The target is the hypervirulence associated TUDOR domain-containing protein of Paracoccus denitrificans.

Target sequence: MARRFKVGDHVRWNSEAGRVSGTIIAVHASDFDYKGHTHRATADDPQYEIKSDKTDHIAAHKGSALDLA

Starting antibody Fv, numbered sequentially along each chain: VH: QVQLVQSGAEVKKPGASVKVSCKASGYPFSSLTIHWVRQAPGQGLEWIGEFRLINGLTNYNEKFKSKATMTVDTSTNTAYMELSSLRSEDTAVYYCASEPDDKDADNDVYWGQGTLVTVSS VL: DIQMTQSPSSLSASVGDRVTITCSASSSSIIVYWYQQKPGKAPKLLIYDTSNLLSGVPSRFSGSGSGTDYTFTISSLQPEDIATYYCQQDVNYPLTFGQGTKVEIK

Predicted starting complex, target first:
């Protein structure tokens, strides 16, 4: 499974609703605000915003939580 | 730990095509991403595209989409790039490069030795 | 497409000098890699994830930056550092390189 992702990559991760998938829409290499909270990110441990395939939900996850789909 | 060995130099006439090979070893082929990069004489590096073996998908630089076709042969652990309708401005060294895509991979990128393609009449 | 603009295009310095190369991206939220290329050779990765030194790369090399502005530094230039250096981003398609910086010894 890939450890680096790009905008446009299709990915899967585990959610409370089970194994879900979506498309990366942003890469954060520094701290950013998401849904009213500051999320930590660095270039060597970035976070990704993902648009879910099945809903309008946008998730934020580190690469360690994601698999290329 | 990935080793990439490319096919030898080619001299072609305008309008011809060429197929460059890139044989990979030292790592499971199905876990690699294979990139193609060109460098015209005295010029910088230009990304042509990638083949991601993990999911079988390709991504092309739009500039090269009508020029280059990337394929793989998993039975021989070899990636190919075919260039069509060659013109003199296609004269360059063509590199394959690769990184392992799996979560246990190192952080290095491995390069082939390059293949000089010369297009002249 | 994200453009990566390196500065300077070339430089000449003495052994022991501090050398600084900058790379400016046309968009923020990127991650930068630095390559060294010696004449007739394939590029070699030195710095990954903006600031991490690849194993086996001498500690005189370093990278830093965020947003749109990134810096590659050789703290004490050595004769074997004569090369062309490239920055690259790989978070957006197409992957793009800077135009390169040629480093020479006076």
């Amino acid at each position: 499974m890939a450890r680096r992702f790009k905008v446009g990559d299709h990915v899967r991760w585990n959610s409370e609703a089970g194994r879900v998938s979506g498309t990366i829409i942003a890469v954060h290499a520094s701290d950013f605000d998401y849904k009213g909270h500051t999320h930590r990110a660095t270039a060597d441990d970035p976070q990704y915003e993902i648009k879910s395939d099945k809903t309008d939900h946008i998730a934020a996850h580190k690469g360690s939580a994601l698999d290329l789909a | 730990q990935v080793q990439l060995v490319q096919s030898g130099a080619e001299v072609k006439k305008p309008g011809a095509s060429v197929k460059v090979s890139c044989k990979a070893s030292g790592y499971p082929f199905s876990s690699l991403t294979i990139h193609w990069v060109r460098q015209a004489p005295g010029q910088g590096l230009e990304w042509i595209g990638e083949f991601r073996l993990i999911n079988g998908l390709t991504n092309y630089n739009e500039k090269f989409k009508s020029k280059a076709t990337m394929t793989v042969d998993t039975s021989t652990n070899t990636a190919y790039m075919e260039l069509s309708s060659l013109r003199s401005e296609d004269t360059a060294v063509y590199y394959c490069a690769s990184e392992p895509d799996d979560k246990d991979a190192d952080n290095d990128v491995y390069w082939g030795q390059g293949t000089l393609v010369t297009v002249s009449s | 497409d994200i453009q990566m603009t390196q500065s300077p295009s070339s430089l000449s310095a003495s052994v022991g000098d501090r050398v600084t190369i900058t790379c400016s991206a046309s968009s923020s939220s990127i991650i930068v890699y630095w390559y060294q290329q010696k004449p007739g050779k394939a590029p070699k990765l030195l710095i990954y994830d903006t600031s991490n030194l690849l194993s086996g790369v001498p500690s005189r090399f370093s990278g830093s930056g965020s947003g749109t502005d990134y810096t590659f530094t050789i703290s004490s230039l050595q004769p074997e550092d004569i090369a062309t250096y490239y920055c690259q981003q790989d978070v957006n398609y197409p992957l793009t390189f800077g135009q390169g910086t040629k480093v020479e010894i006076k």

No experiment stands behind the structures or binding outcomes below; all are computed predictions.

Design 1 makes two mutations in the starting Fv, VH K103->D and VL N92->D (residues without a VH or VL label are the target's). VH K103 has a backbone hydrogen bond with M1 and a salt bridge with D67, and VL N92 rests against V7. Provided both mutations are present, the binder's hold on the target is predicted to loosen sharply. No reliable complex emerges. An acid facing D67 and a charge beside nonpolar V7 could each be responsible. The starting Fv remains the parent, the best design so far.

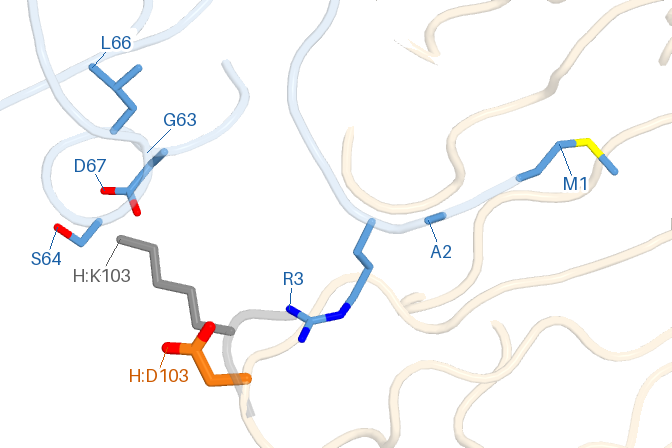
VH K103->D near target M1 and D67, with the old side chain gray, the new one orange and target residues blue. In every panel, a dashed line is a polar contact in that particular model; the text goes by what most predictions agree on, which may be fewer bonds.

Design 2 combines VL I31->L and VL V91->L. VL I31 sits against A29, A43 and P46, while VL V91 touches V27 and shares a backbone hydrogen bond with V7. The variant shows much poorer predicted binding and cannot be placed with confidence. Both mutations preserve hydrophobicity but remove a branch next to the backbone, so shape probably matters at one or both sites.

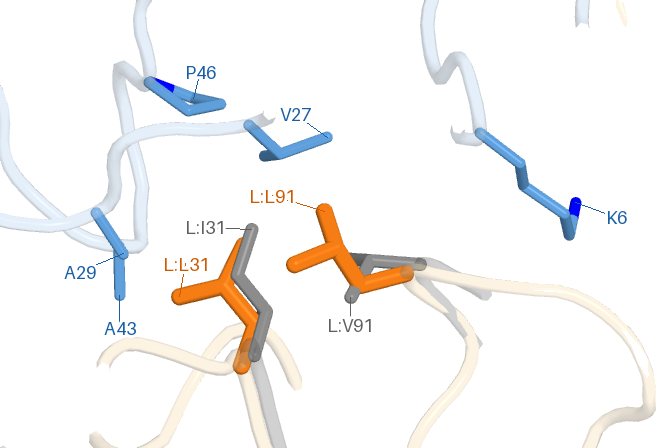
VL I31->L and VL V91->L laid onto the parent's pose, with target V27, A29, A43 and P46.

Design 3 carries VH N55->I, VL I31->R and VL V91->E. VH N55 only grazes L68 and A69, and the two VL residues make the nonpolar contacts just described. Summary for the three: a large predicted setback, with no dependable binding geometry. Putting charges against nonpolar surface is a likely cost, since they must shed water there, though no mutation can be singled out.

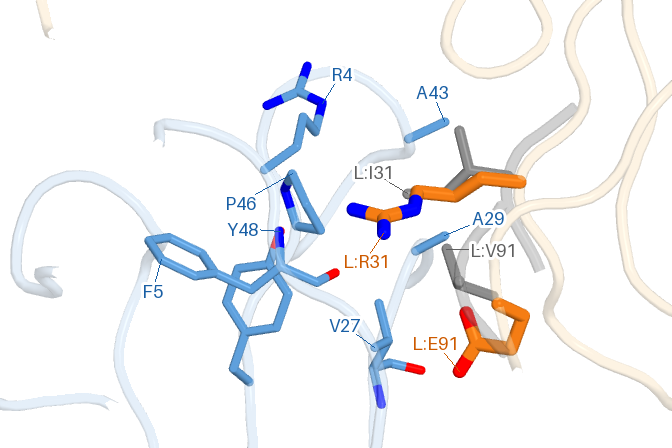
VL I31->R and VL V91->E overlaid on the parent's pose, near target V27, A29, A43 and P46.

Design 4 changes only VL V91->Q, at the residue that meets V7 and V27. With this mutation present, the hold is expected to loosen, and the binder's placement becomes uncertain. Leucine, glutamate and glutamine all reach farther than valine, which suggests that a compact side chain fits best beside V27.

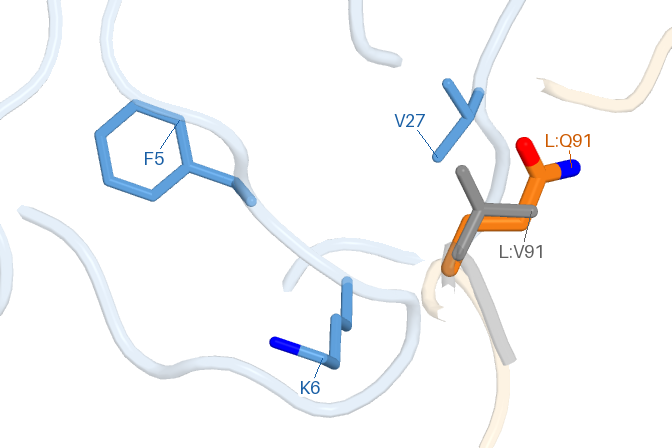
VL V91->Q with target F5, K6 and V27.

Design 5 pairs VH L53->G with VL D49->W. VH L53 has no consistent target contact. VL D49 forms a salt bridge with R4 and lies against A43 and D44. The variant shows better predicted binding and becomes the parent. VL W49 lies against R4 and D44, VH G53 stays off the target, and neighboring VH I54 gains contact with L68. Tryptophan may offer arginine a broad aromatic face while removing an acid from beside D44. The glycine could also help by letting its loop adjust, so the credit cannot be divided.

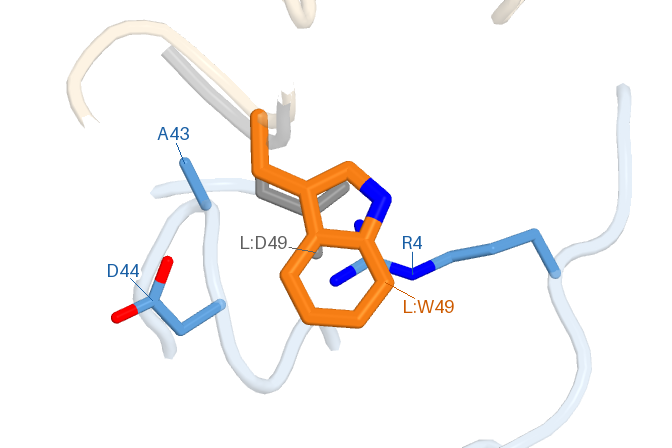
VL D49->W with target R4, A43 and D44.

Design 6 introduces VL D90->W and VL L95->P. In the parent, VL D90 brushes K6 and VL L95 sits against it. Summary for this pair: a major predicted setback, leaving no trustworthy model of the complex. A bulky ring and a backbone-restricting proline might each distort CDR-L3, which cradles K6, and the lysine also loses a nearby negative charge.

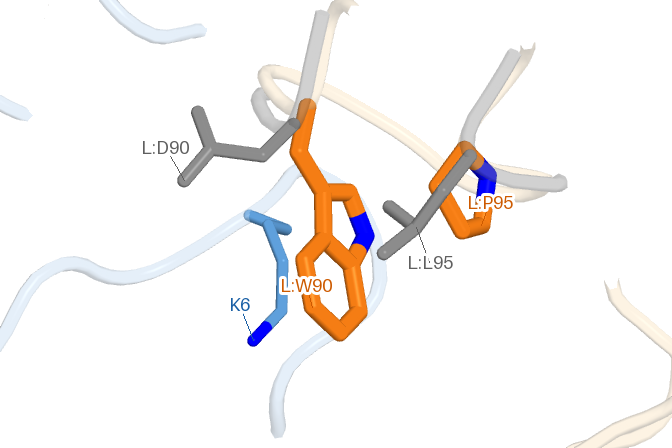
VL D90->W and VL L95->P around target K6.

Design 7 makes the single mutation VH D102->E, at a residue in marginal contact with M1. With it in place, the binder's grip is predicted to stay about the same. VH E102 finds no lasting partner, so a slightly longer acid seems to matter little at this edge. The parent is kept.

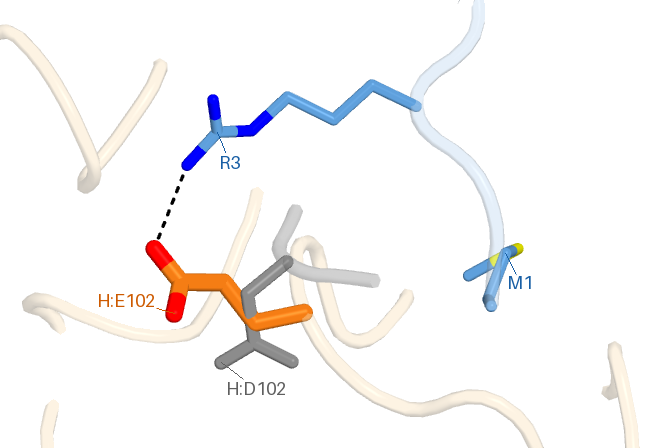
VH D102->E near target M1 and R3.

Design 8 brings together VH I54->Y, VL D90->F and VL Y93->I. VH I54 touches L68, VL D90 skims K6, and VL Y93 lies along K6 while hydrogen bonding to D9. The variant shows far poorer computed binding, and its position on the target is unresolved. Isoleucine cannot replace the tyrosine's hydrogen bond, and either new ring may crowd its surroundings.

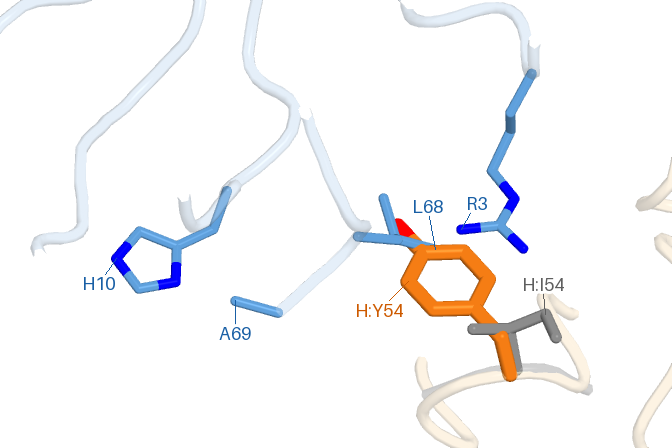
VH I54->Y set onto the parent's pose, near target L68 and A69.

Design 9 tests VL S29->D, where the serine makes only glancing contact with V27. Summary for this mutation: a predicted improvement, carried forward as the new parent. VL D29 sits against H28 and A29, and hydrogen bonds to the backbone of A29 and S30 and to the S30 side chain. VL Y93 also settles against D9. A short carboxylate is well suited to accepting bonds from backbone NH groups and a hydroxyl, so it probably anchors CDR-L1 to this stretch.

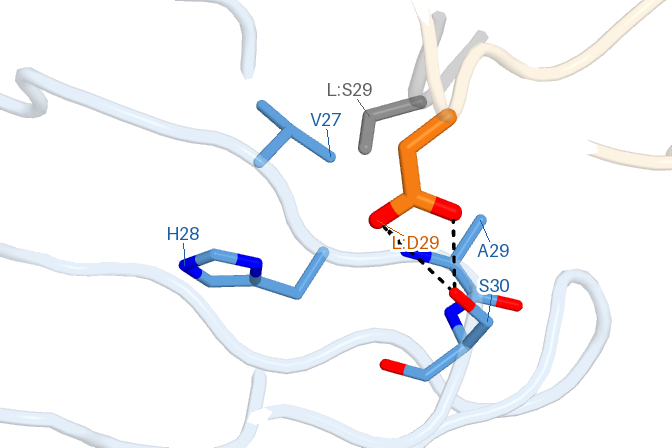
VL S29->D with target V27, H28, A29 and S30.

Design 10 contains VH N55->V, VH D101->W and VL D29->T. VH N55 now touches L68, VH D101 just reaches R3, and VL D29 holds H28, A29 and S30. Provided all three are present, the hold is predicted to loosen. VH V55 keeps the L68 contact, and VH W101 spreads across R3, R4, F5 and L68. VL T29, however, only brushes V27, and VL Y93 no longer presses against D9. The added surface apparently does not make up for the lost hydrogen bonds.

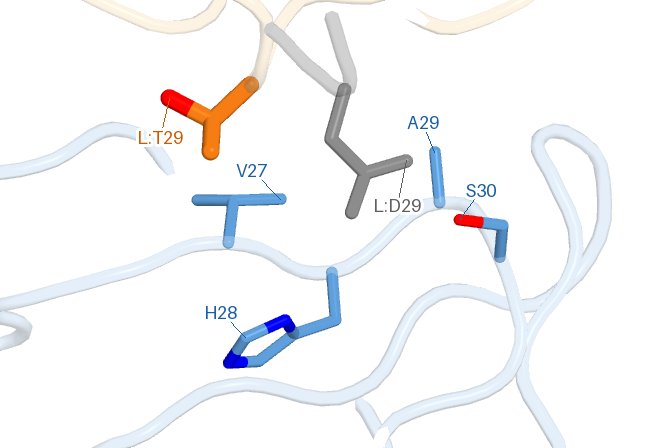
VL D29->T beside target V27, H28, A29 and S30.

Design 11 combines VH E50->G, VL D29->N and VL N52->L. VH E50 grazes K6, VL D29 is bonded to A29 and S30, and VL N52 hydrogen bonds to D44. The variant shows much poorer predicted binding. VH G50 is out of steady contact, and VL N29 and VL L52 retain only faint contacts, without the hydrogen bonds. VL Y93 again eases away from D9, although VL D90 gains a salt bridge with K6. Asparagine's failure to copy aspartate's bonds hints that the charge matters, but the other mutations may share the cost.

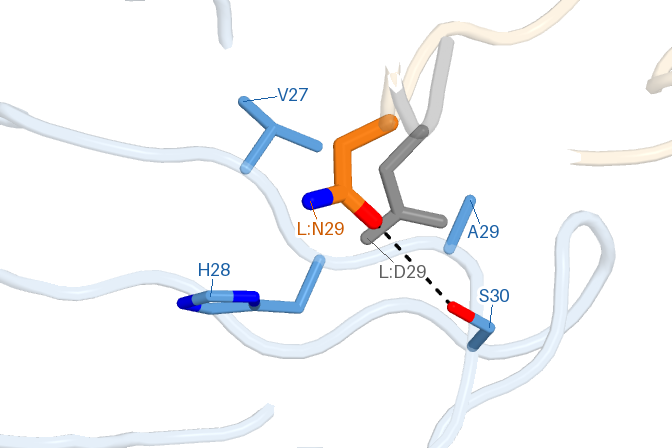
VL D29->N alongside target V27 through S30.

Design 12 changes only VL D29->W, again at the residue bonded to A29 and S30. Summary for this mutation: a large predicted setback. VL W29 leans on S30 without any of the hydrogen bonds, and the close fit of VL Y93 to D9 is lost. As the sole change, it suggests that this site rewards precise polar contacts over bulk.

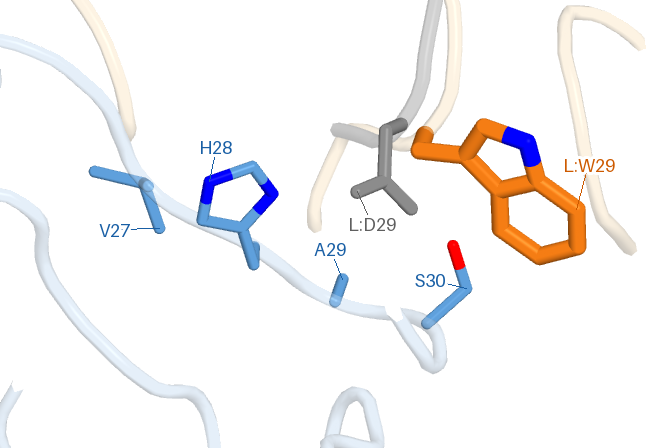
VL D29->W with target H28, A29 and S30.

Design 13 pairs VL W49->E with VL D90->K. In this parent VL W49 touches M1, R4 and D44, and VL D90 lightly contacts K6. With both mutations present, the hold is expected to weaken greatly, and no convincing complex forms. Each places like charges together, glutamate near D44 and lysine near K6, so repulsion is a plausible cause, as is the loss of the aromatic surface.

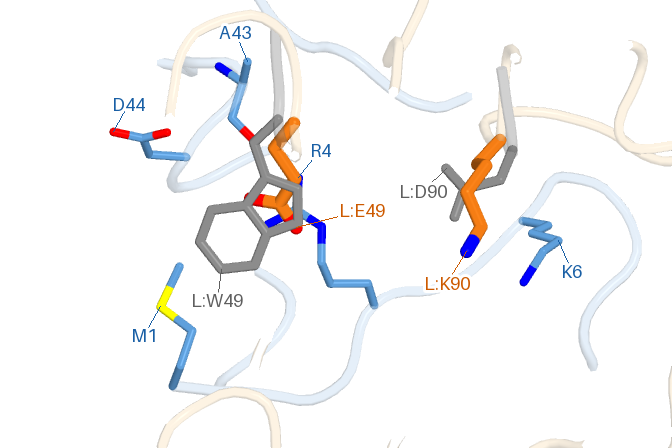
VL W49->E and VL D90->K superposed on the parent's pose, with target M1, R4, K6 and D44.

Design 14 makes the mutation VL T50->Y, at a threonine that just reaches A43. The variant shows far poorer predicted binding, with no reliable placement. So slight a contact does not explain the drop, though there may simply be no room for a large ring here.

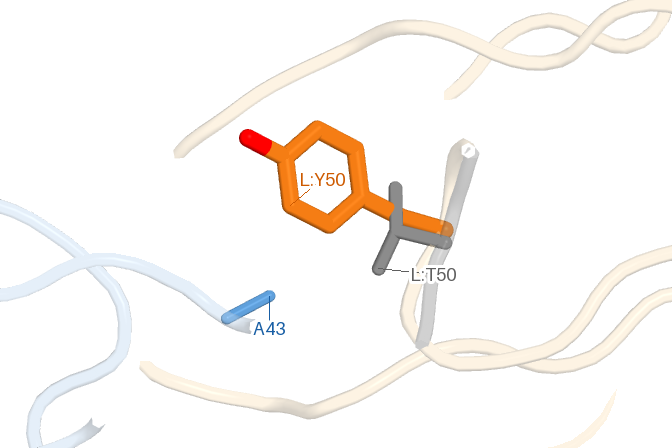
VL T50->Y next to target A43.

Design 15 carries VH P100->H, VL D29->Q and VL W49->D. VH P100 has no steady contact, VL D29 grips H28, A29 and S30, and VL W49 covers M1, R4 and D44. Summary for the three: a large predicted setback. VH H100 stays off the target. VL Q29 keeps the hydrogen bonds and the H28 contact but fits less closely against A29, and VL Y93 slackens against D9. The restored VL D49 sits by the like-charged D44 without regaining its salt bridge to R4. That repulsion may contribute, as may the longer, neutral glutamine.

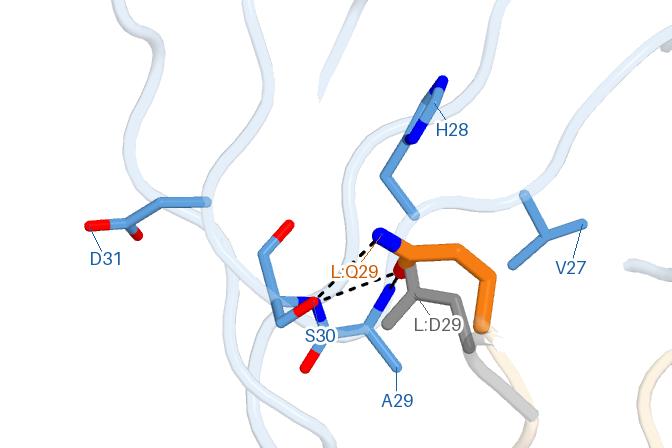
VL D29->Q with target H28, A29, S30 and D31.

Design 16 introduces VH R52->L, VH P100->H and VH D101->N. VH R52 has a salt bridge with D9 and touches L68, but also sits close to the positive K6. VH P100 has no regular partner, and VH D101 grazes R3. Provided all three are present, the hold is predicted to tighten, and this design becomes the parent.

The new contacts center on R3. VH L52, VH T33 and VH E99 lie against it, VH E50 forms a salt bridge with it, and VH H100 shares a backbone hydrogen bond with it. VH N101 only brushes M1 and R3, while VH N55 loses its close contact with L68 and VL W49 with M1. Removing the binder's arginine probably relieves repulsion and makes room for the target's own, and replacing proline frees a backbone NH. VH H100 made no such bond in design 15, so the mutations may depend on one another.

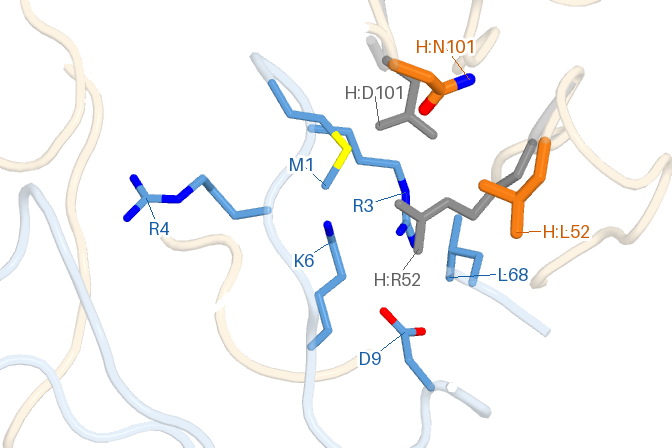
VH R52->L and VH D101->N with target M1, R3, K6, D9 and L68.

Design 17 combines VH N59->L and VL D29->V. VH N59 lightly touches R3, and VL D29 keeps its bonds to A29 and S30. The variant shows much poorer computed binding and no dependable pose. Valine's side chain cannot hydrogen bond, which fits the earlier results at VL position 29, though the leucine near R3 may add to the loss.

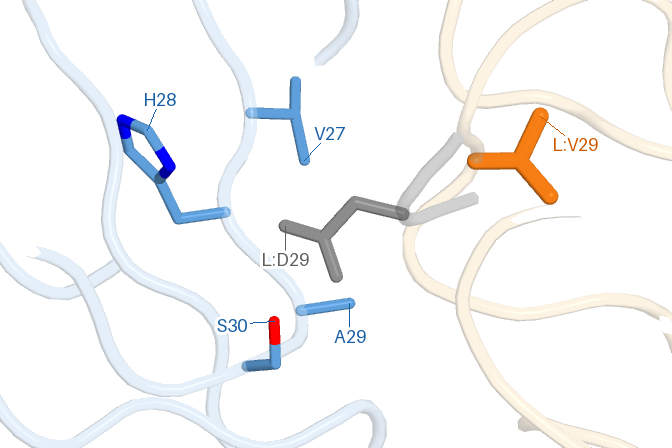
VL D29->V laid onto the parent's pose, with target V27, H28, A29 and S30.

Design 18 tests VH L57->I, at a residue that skims A69. Summary for this mutation: a neutral change in predicted binding. VH I57 has no consistent contact, while VH L52 picks up one with L68. This peripheral position seems indifferent to the swap, and the parent is kept.

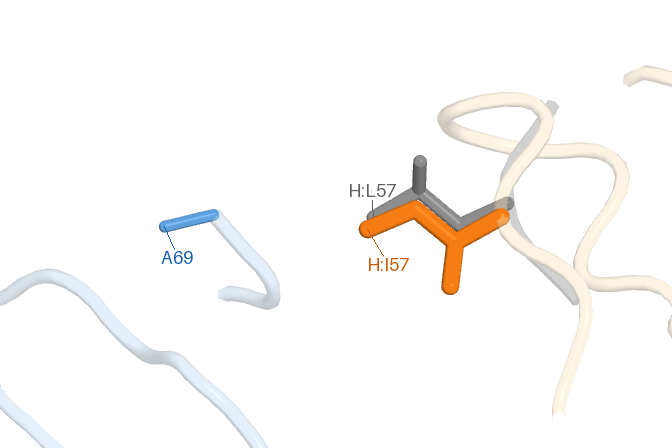
VH L57->I near target A69.

The best design overall is design 16, with a confidently modelled interface and far better predicted binding than the start. It carries VH R52->L, VH L53->G, VH P100->H, VH D101->N, VL S29->D and VL D49->W.

Final sequence: VH: QVQLVQSGAEVKKPGASVKVSCKASGYPFSSLTIHWVRQAPGQGLEWIGEFLGINGLTNYNEKFKSKATMTVDTSTNTAYMELSSLRSEDTAVYYCASEHNDKDADNDVYWGQGTLVTVSS VL: DIQMTQSPSSLSASVGDRVTITCSASSSDIIVYWYQQKPGKAPKLLIYWTSNLLSGVPSRFSGSGSGTDYTFTISSLQPEDIATYYCQQDVNYPLTFGQGTKVEIK

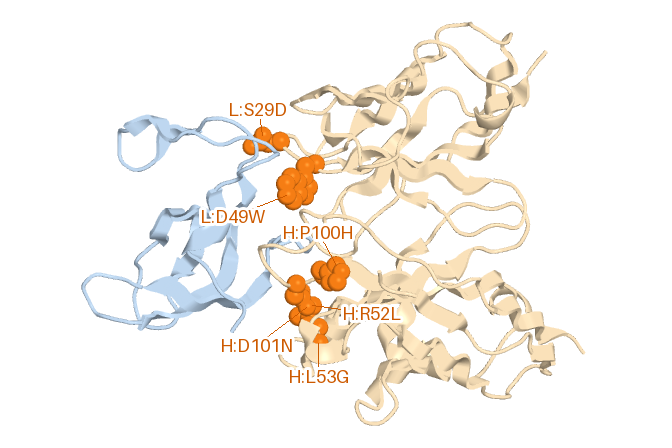
The whole final complex, with the target pale blue, the binder pale orange and the side chains that differ from the start as orange spheres.

The predictions favor a binder that surrounds R3, with an acid at VH E50, an uncharged side chain at VH L52, and support from VH T33, VH E99 and the backbone of VH H100. VH K103 holds the M1 backbone, and VH I54 and VH N55 meet L68 and A69. On VL, the clearest preference is aspartate at position 29, accepting hydrogen bonds from A29 and S30. The models also favor the aromatic VL W49 against R4 and D44, the polar VL N52 bonded to D44, and the branched, nonpolar VL I31 against A29, A43 and P46. In CDR-L3, compact VL V91 and its neighbor VL N92 hold V7, VL L95 lines K6, and VL Y93 lies along K6 while bonding to R3 and D9.

The single mutations to avoid, by these predictions, are large rings at VL positions 29 and 50 and glutamine at VL position 91. Less certainly, because they come from combined mutations, the results also argue against charges on the nonpolar patches, acids at VL position 49 beside D44, positive charge near K6, and bulky residues or added proline in CDR-L3.